Biochemist: Which surface of the target, a bacterial NIPSNAP domain-containing protein, does this 85-residue minibinder cover?

The target sequence is MLYLVYRLKLTPAAEADPRAFWNWAQEREKWFYEGLDTVLATRWTVRTVGSDVHTLEHTVTFADEAAWGRYRRRLAERSHDPAWEERRTEQGTWWQILDAALHSDPPVALGFDRPRGE

The starting binder is VNFEGVEIEVELLDDAPSPDVVALRVTVRGRPYRIEMPNVKSMSDEEAEKMVSDAVYAMFGQSEPADLVEAIVREVLKVVREYRQ

Predicted starting complex, target first:
Amino acid sequence: MLYLVYRLKLTPAAEADPRAFWNWAQEREKWFYEGLDTVLATRWTVRTVGSDVHTLEHTVTFADEAAWGRYRRRLAERSHDPAWEERRTEQGTWWQILDAALHSDPPVALGFDRPRGE
Amino acid sequence: VNFEGVEIEVELLDDAPSPDVVALRVTVRGRPYRIEMPNVKSMSDEEAEKMVSDAVYAMFGQSEPADLVEAIVREVLKVVREYRQ
């Protein structure tokens, strides 16, 4: 699989009103990924300990590079719709992208999940 | 360079983590972003262009309009082509 990984820093406005930010983030996830069927999963975590506490990590999962390529093309097509683009750029009110990277699965099988409660 | 009112600057950095990695500072709207790409000197031209496009779209594809992202790709390619010579 292929993973698009973002590190996000909240703006002072988002830090001043976390409830408004998280409500906006939930609504954004619904409309932003709507109809982007190449996206297999999203994940969100908040750094609670370590450097840059309270930064967010947001991951978007694709099956492969072909799915990533189709996703890029779909976003480029949507960017020609002024209403969608205006709504997308609102994210700059709430967060700054600190970093972005593409990760792929390692060449060998690694990782496990233990069933909870068994 | 200026693209539709947005300033784009690309700078080759001298602090790459290893000899086979190119490190760049890409400044967009006055904000710097670090991009690192492995093995671009040993790649074909086509592979290097794909690597640059993938890296730039990963960094900016969700935050900037597609036309601006393509302009950033062009500016990064100028620096990478000089680096590869």
């Amino acid at each position: 699989m292929l993973y698009l990984v973002y590190r996000l820093k909240l703006t002072p406005a988002a830090e001043a009103d976390p409830r408004a930010f998280w409500n906006w983030a939930q609504e954004r996830e619904k409309w932003f990924y709507e109809g982007l069927d190449t996206v297999l999963a999203t994940r969100w975590t908040v750094r609670t300990v370590g450097s840059d506490v309270h930064t967010l990590e947001h991951t978007v999962t694709f099956a492969d590079e072909a799915a990533w390529g189709r996703y890029r093309r779909r976003l480029a097509e949507r960017s020609h719709d002024p209403a969608w683009e205006e709504r997308r750029t609102e994210q700059g009110t709430w967060w700054q992208i600190l970093d972005a990277a593409l990760h792929s699965d390692p060449p060998v099988a690694l990782g496990f999940d233990r069933p909870r409660g068994e | 360079v200026n693209f539709e009112g947005v300033e784009i600057e690309v700078e080759l950095l001298d602090d790459a983590p290893s000899p086979d990695v190119v490190a760049l500072r890409v400044t967009v709207r006055g904000r710097p972003y670090r991009i690192e790409m492995p093995n671009v000197k040993s790649m074909s031209d086509e592979e290097a262009e794909k690597m640059v496009s993938d890296a730039v779209y990963a960094m900016f594809g969700q935050s900037e309009p597609a036309d601006l992202v393509e302009a950033i790709v062009r500016e990064v390619l100028k620096v990478v082509r000089e680096y590869r010579q």

Structural biologist: It covers a patch of strands and helices, mainly using its first helix and the following loop. There the target offers aromatic residues such as Tyr6, Trp68 and Tyr71, and charged ones such as Arg72, Glu85 and Arg88. All structures and shifts in binding here are computed, not measured.

Biochemist: What does S63Y do in the first helix?

Structural biologist: It comes out about level in the prediction, so Ser63 stays. The ring adds packing against target Tyr6, Gln91, Trp95 and Ile97, but binder Asp54 and Gln62 lose hydrogen bonds, which may cancel the gain.

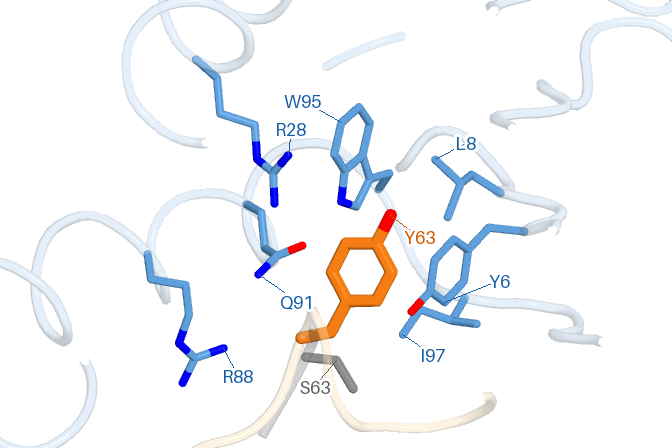
S63Y, old side chain gray and new orange, with target residues in blue, including Tyr6, Gln91, Trp95 and Ile97. Throughout, dashed lines are the polar contacts of just the one model drawn; the text follows the consensus of the predictions, so the two can differ.

Biochemist: And A66G, in the second helix?

Structural biologist: That comes out ahead and becomes the best design so far. Alanine's packing against target Ala76 gives way to a backbone hydrogen bond with target Ser79, perhaps because glycine lets the chain approach more closely.

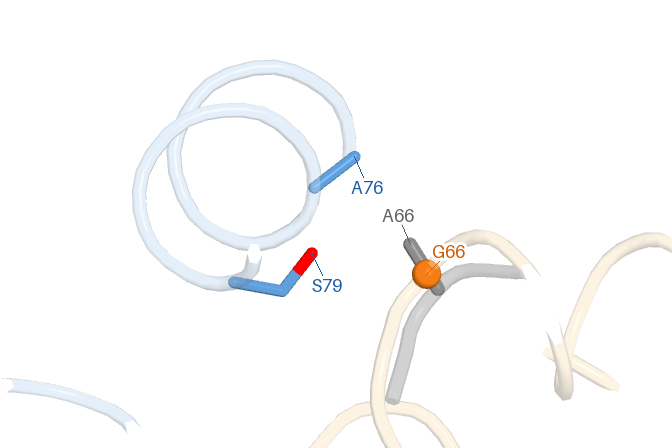
A66G with target Ala76 and Ser79.

Biochemist: What about P65L in the loop?

Structural biologist: The prediction puts it far behind. Proline only grazes target Ser79, Glu85 and Arg88, and with leucine the binder cannot be placed reliably. A greasy branched side chain may suit this polar patch poorly.

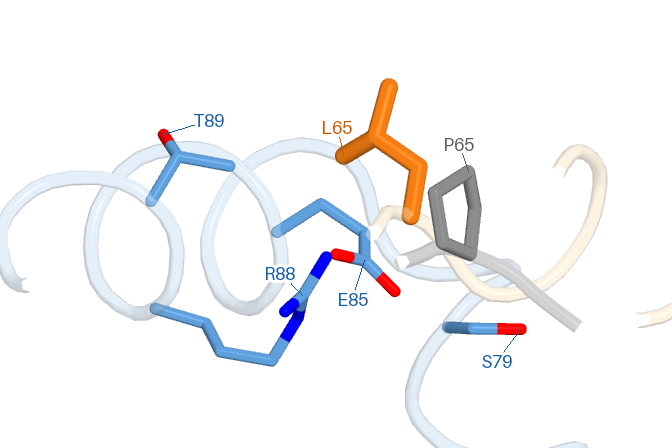
P65L with target Ser79, Glu85, Arg88 and Thr89.

Biochemist: How does A58N fare in the first helix?

Structural biologist: It falls far behind, with no dependable predicted complex. Binder Ala58 lies close enough for its backbone to hydrogen-bond to target Tyr6, so a larger side chain probably lacks room.

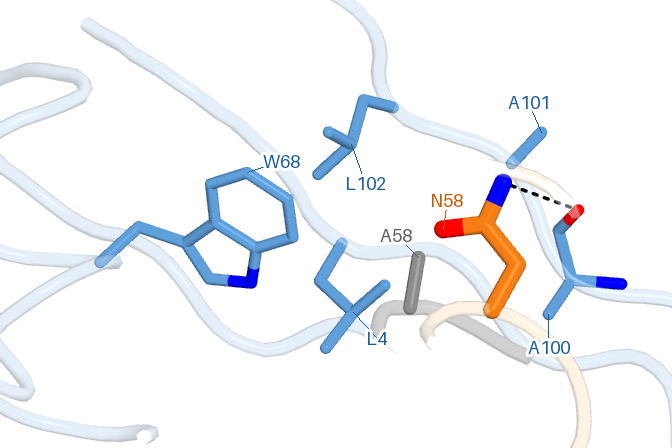
A58N with target Leu4, Trp68 and Leu102.

Biochemist: And E64N in the loop?

Structural biologist: Far behind too, and the binder's placement becomes uncertain. The change removes a negative charge, but the glutamate only brushes target Arg88, so contacts hardly explain the loss.

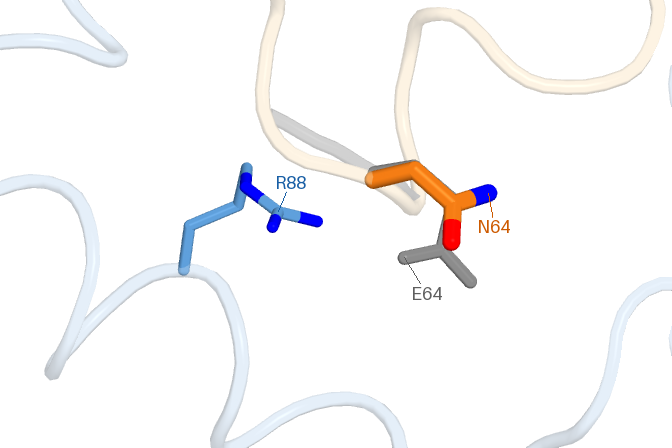
E64N with target Arg88.

Biochemist: What happens with D54E/Y57F/S63E/P65R?

Structural biologist: Together they come out behind. Binder position 54 loses its salt bridge to target Arg72 and hydrogen bond to Trp68, while the ring at 57 shifts from target Trp68 toward Tyr71 and Leu75. Binder Glu63 and Arg65 add packing with target Ile97 and Glu85, respectively. No single change can be blamed.

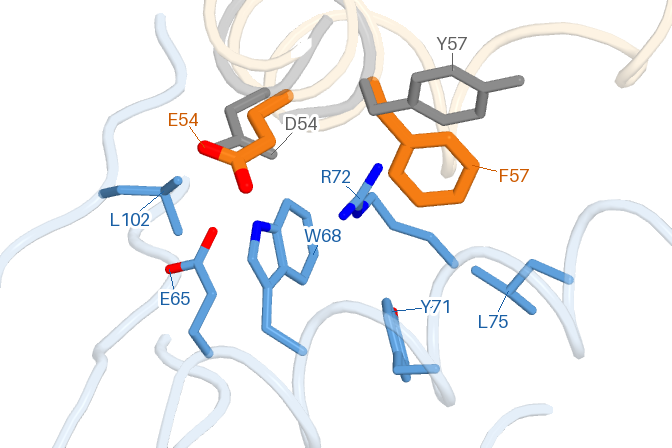
D54E/Y57F with target Trp68, Tyr71, Arg72 and Leu75.

Biochemist: What about G61P in the first helix?

Structural biologist: This variant lands far behind, without a trustworthy predicted arrangement. The glycine sits lightly against target Leu75, and proline, lacking a backbone amide hydrogen, probably disrupts the helix.

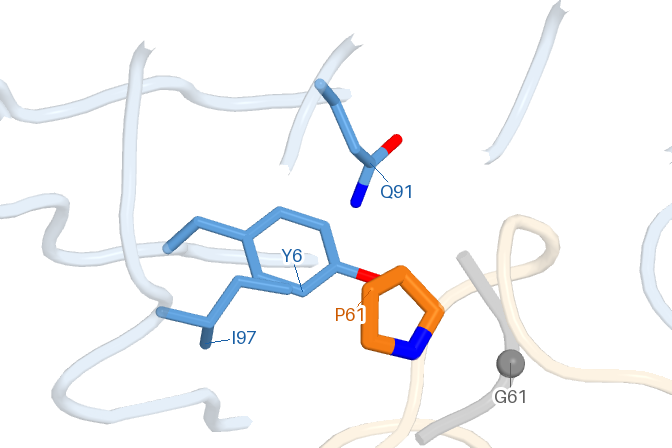
G61P laid onto the earlier design's pose, with target Tyr6, Gln91 and Ile97.

Biochemist: And P65N?

Structural biologist: It comes out far ahead in the prediction and is carried forward with binder Gly66. Where proline made only glancing contact, asparagine hydrogen-bonds to the backbone of target Ser79, plausibly anchoring the loop. Binder Ala58 also regains packing against target Leu102.

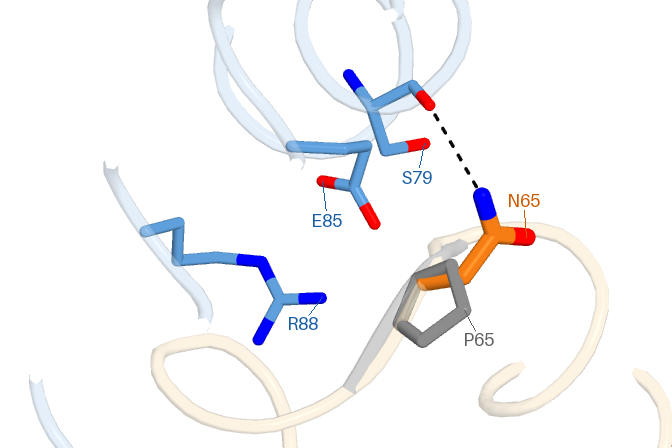
P65N with target Ser79, Glu85 and Arg88.

Biochemist: What does A58F do?

Structural biologist: It drops far behind, and no reliable complex emerges. The alanine nestles against target Trp68 and Leu102. Since both polar and hydrophobic replacements fare badly, size is the likely problem.

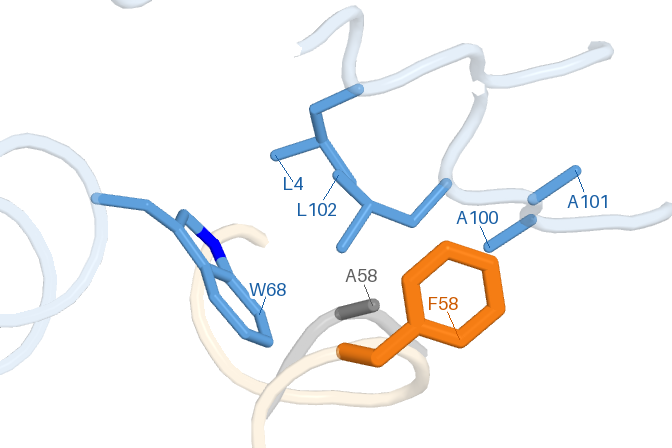
A58F with target Leu4, Trp68 and Leu102.

Biochemist: How about E64D?

Structural biologist: The prediction places it far behind. Aspartate keeps the charge and the faint contact with target Arg88, but binder Asn65 loses its bond to target Ser79. Charge alone seems insufficient.

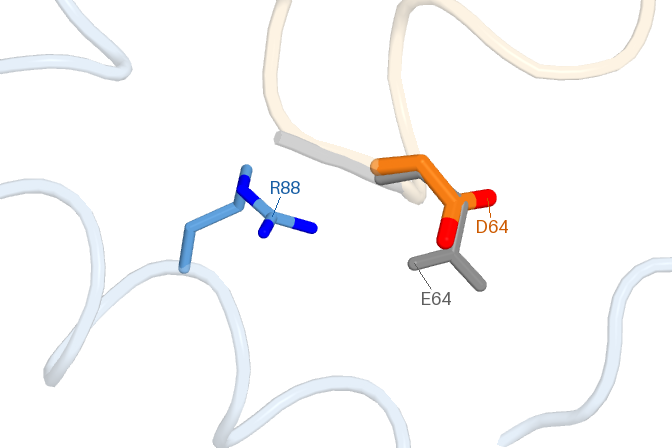
E64D with target Arg88.

Biochemist: And E64L?

Structural biologist: That comes out behind. Leucine skims target Arg88 much as glutamate does, and binder Asn65 again lets go of target Ser79. Position 64 may influence the loop's shape.

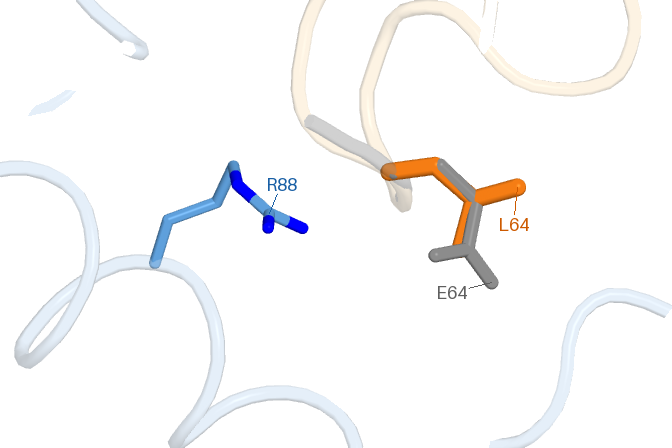
E64L with target Arg88.

Biochemist: What about D54S/G61V/A66-position G66A/A71V, across both helices?

Structural biologist: D54S/G61V/G66A/A71V comes out ahead and becomes the best design so far. Binder Val61 rests against target Leu75, which glycine scarcely reached, and binder Ala66 returns to target Ala76 in place of the Ser79 bond. Binder position 71 has no steady contact either way.

Binder Ser54 keeps the hydrogen bond to target Trp68 and removes a like charge near target Glu65, but gives up the salt bridge to target Arg72. Binder Lys50, Ser53 and Asp67 lose polar contacts too. Better packing and less repulsion may outweigh those losses, though the credit belongs to the set.

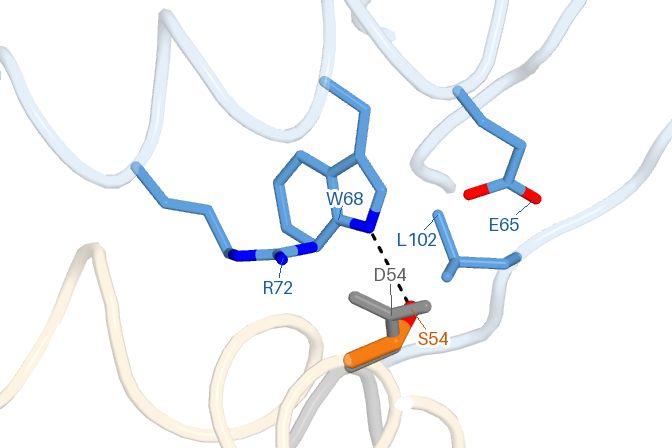
D54S with target Glu65, Trp68, Arg72 and Leu102.

Biochemist: What does A66G do in this setting?

Structural biologist: It roughly ties in the prediction, so Ala66 stays. Glycine again trades target Ala76 for a bond to Ser79, while binder Asn65 loses packing with target Glu85. Its earlier advantage apparently depends on its neighbors.

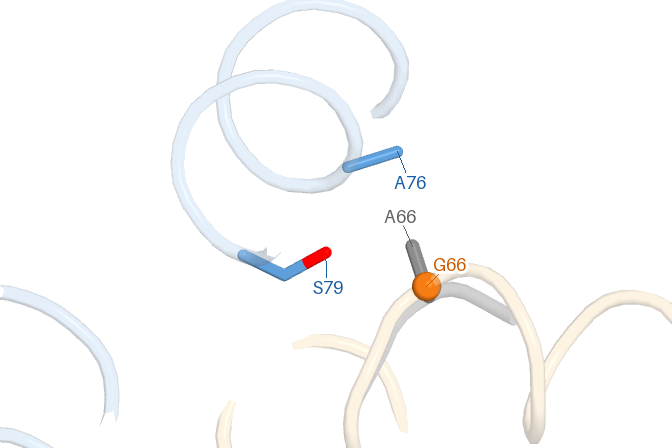
A66G with target Ala76 and Ser79.

Biochemist: And E64A?

Structural biologist: It falls behind. The light touch on target Arg88 persists, but binder Asn65 loses its hydrogen bonds to target Ser79 and Glu85. That again suggests the binder's glutamate supports the loop indirectly.

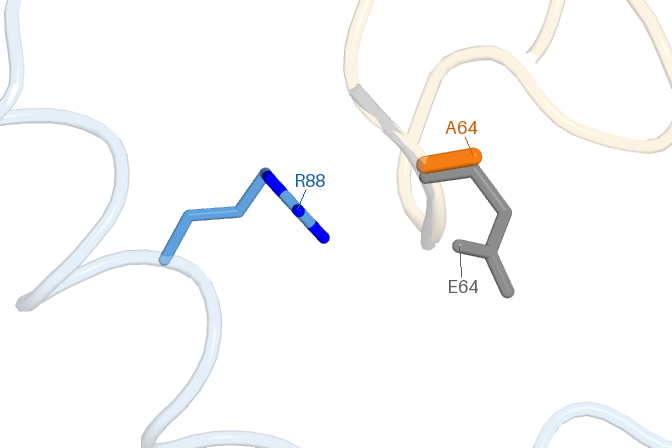
E64A with target Arg88.

Biochemist: How does Y33F fare, in the binder's fourth strand?

Structural biologist: It comes out about even and is not kept. Either ring only just reaches target Ile97, so the hydroxyl appears to matter little.

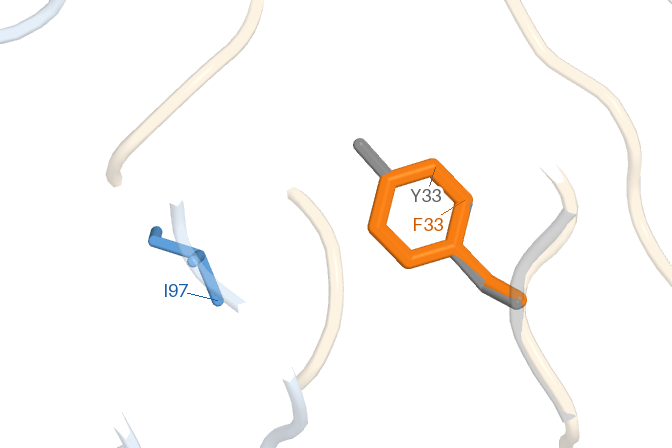
Binder Y33F with target Ile97.

Biochemist: What about E7R/Y57S/N65S/A66G?

Structural biologist: The prediction is essentially unchanged, and the best design so far stands. Binder position 7 makes no steady contact, and Ser57 meets target Trp68 and Arg72 as tyrosine did. Binder Ser65 lacks asparagine's hydrogen bonds, but Gly66 bonds to target Ser79 and Asp67 to target His80, which may compensate.

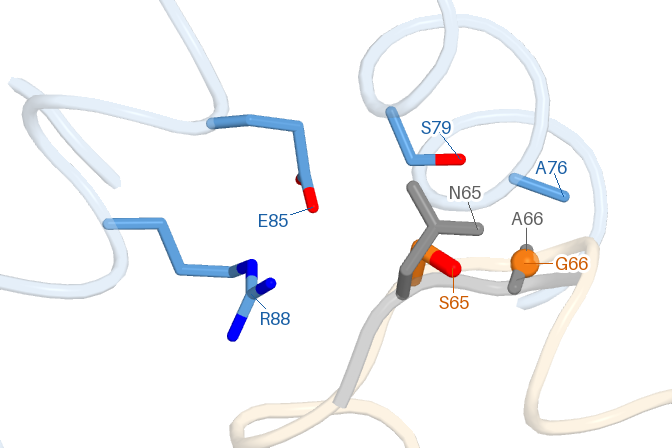
N65S/A66G with target Ala76, Ser79, Glu85 and Arg88.

Biochemist: And S54M?

Structural biologist: It comes out far behind. Methionine lies against target Glu65 and Leu102 instead of hydrogen-bonding to Trp68, and binder Ala58 loses its packing with that tryptophan. Binder Lys50 and Ser53 recover their polar contacts, so the fit around target Trp68 seems to matter more.

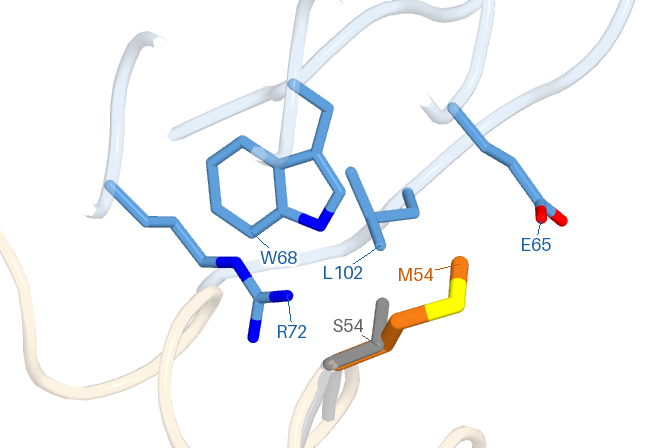
S54M with target Glu65, Trp68, Arg72 and Leu102.

Biochemist: What does V61A do?

Structural biologist: The prediction puts it behind. Alanine hardly reaches target Leu75, which valine packs against. This isolates position 61 and suggests that valine's hydrophobic contact contributed to the earlier combined gain.

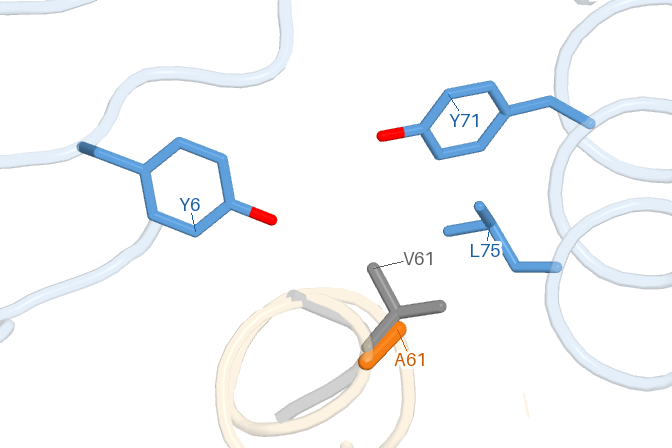
V61A with target Tyr6, Tyr71 and Leu75.

Biochemist: How about N65D?

Structural biologist: That variant comes out behind. Asparagine hydrogen-bonds to target Glu85 and the Ser79 backbone. Aspartate has a similar shape, but its side chain cannot donate hydrogen bonds and probably repels that glutamate.

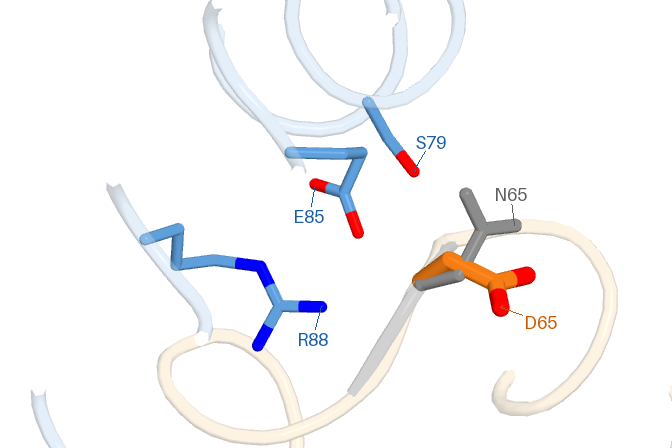
N65D with target Ser79, Glu85 and Arg88.

Biochemist: Which design is best overall?

Structural biologist: The one carrying D54S/G61V/P65N/A71V, with position 66 back to alanine. It comes out far ahead of the start in the prediction, with a confidently modelled interface.

Its sequence is VNFEGVEIEVELLDDAPSPDVVALRVTVRGRPYRIEMPNVKSMSDEEAEKMVSSAVYAMFVQSENADLVEVIVREVLKVVREYRQ

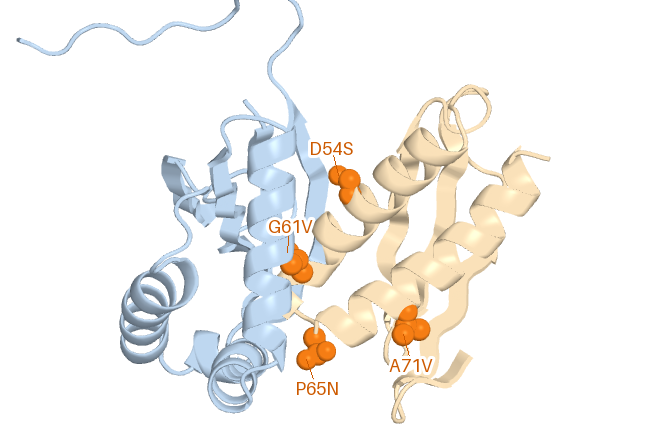
The final complex, target pale blue and binder pale orange, with side chains that differ from the start as orange spheres.

Biochemist: So what does this target want from a binder?

Structural biologist: The predictions favor a closely fitting first helix. That means a small hydrogen-bonding side chain at 54 for target Trp68, alanine at 58 against target Trp68 and Leu102, and valine at 61 against target Leu75. In the loop, they favor glutamate at 64 and a neutral donor, asparagine, at 65 for target Ser79 and Glu85.

Binder Gln62 hydrogen-bonds to target Arg28, Tyr33 and Tyr71, and binder Arg31 and Met59 lie against the target strand running from Gln96 to Ala100, though no variant tests these three. Binder positions 33, 57, 63 and 66 appear more tolerant.

The predictions disfavor bulk at 54 or 58, proline at 61, leucine or a negative charge at 65, and every replacement tried at 64, despite how little that residue touches the target.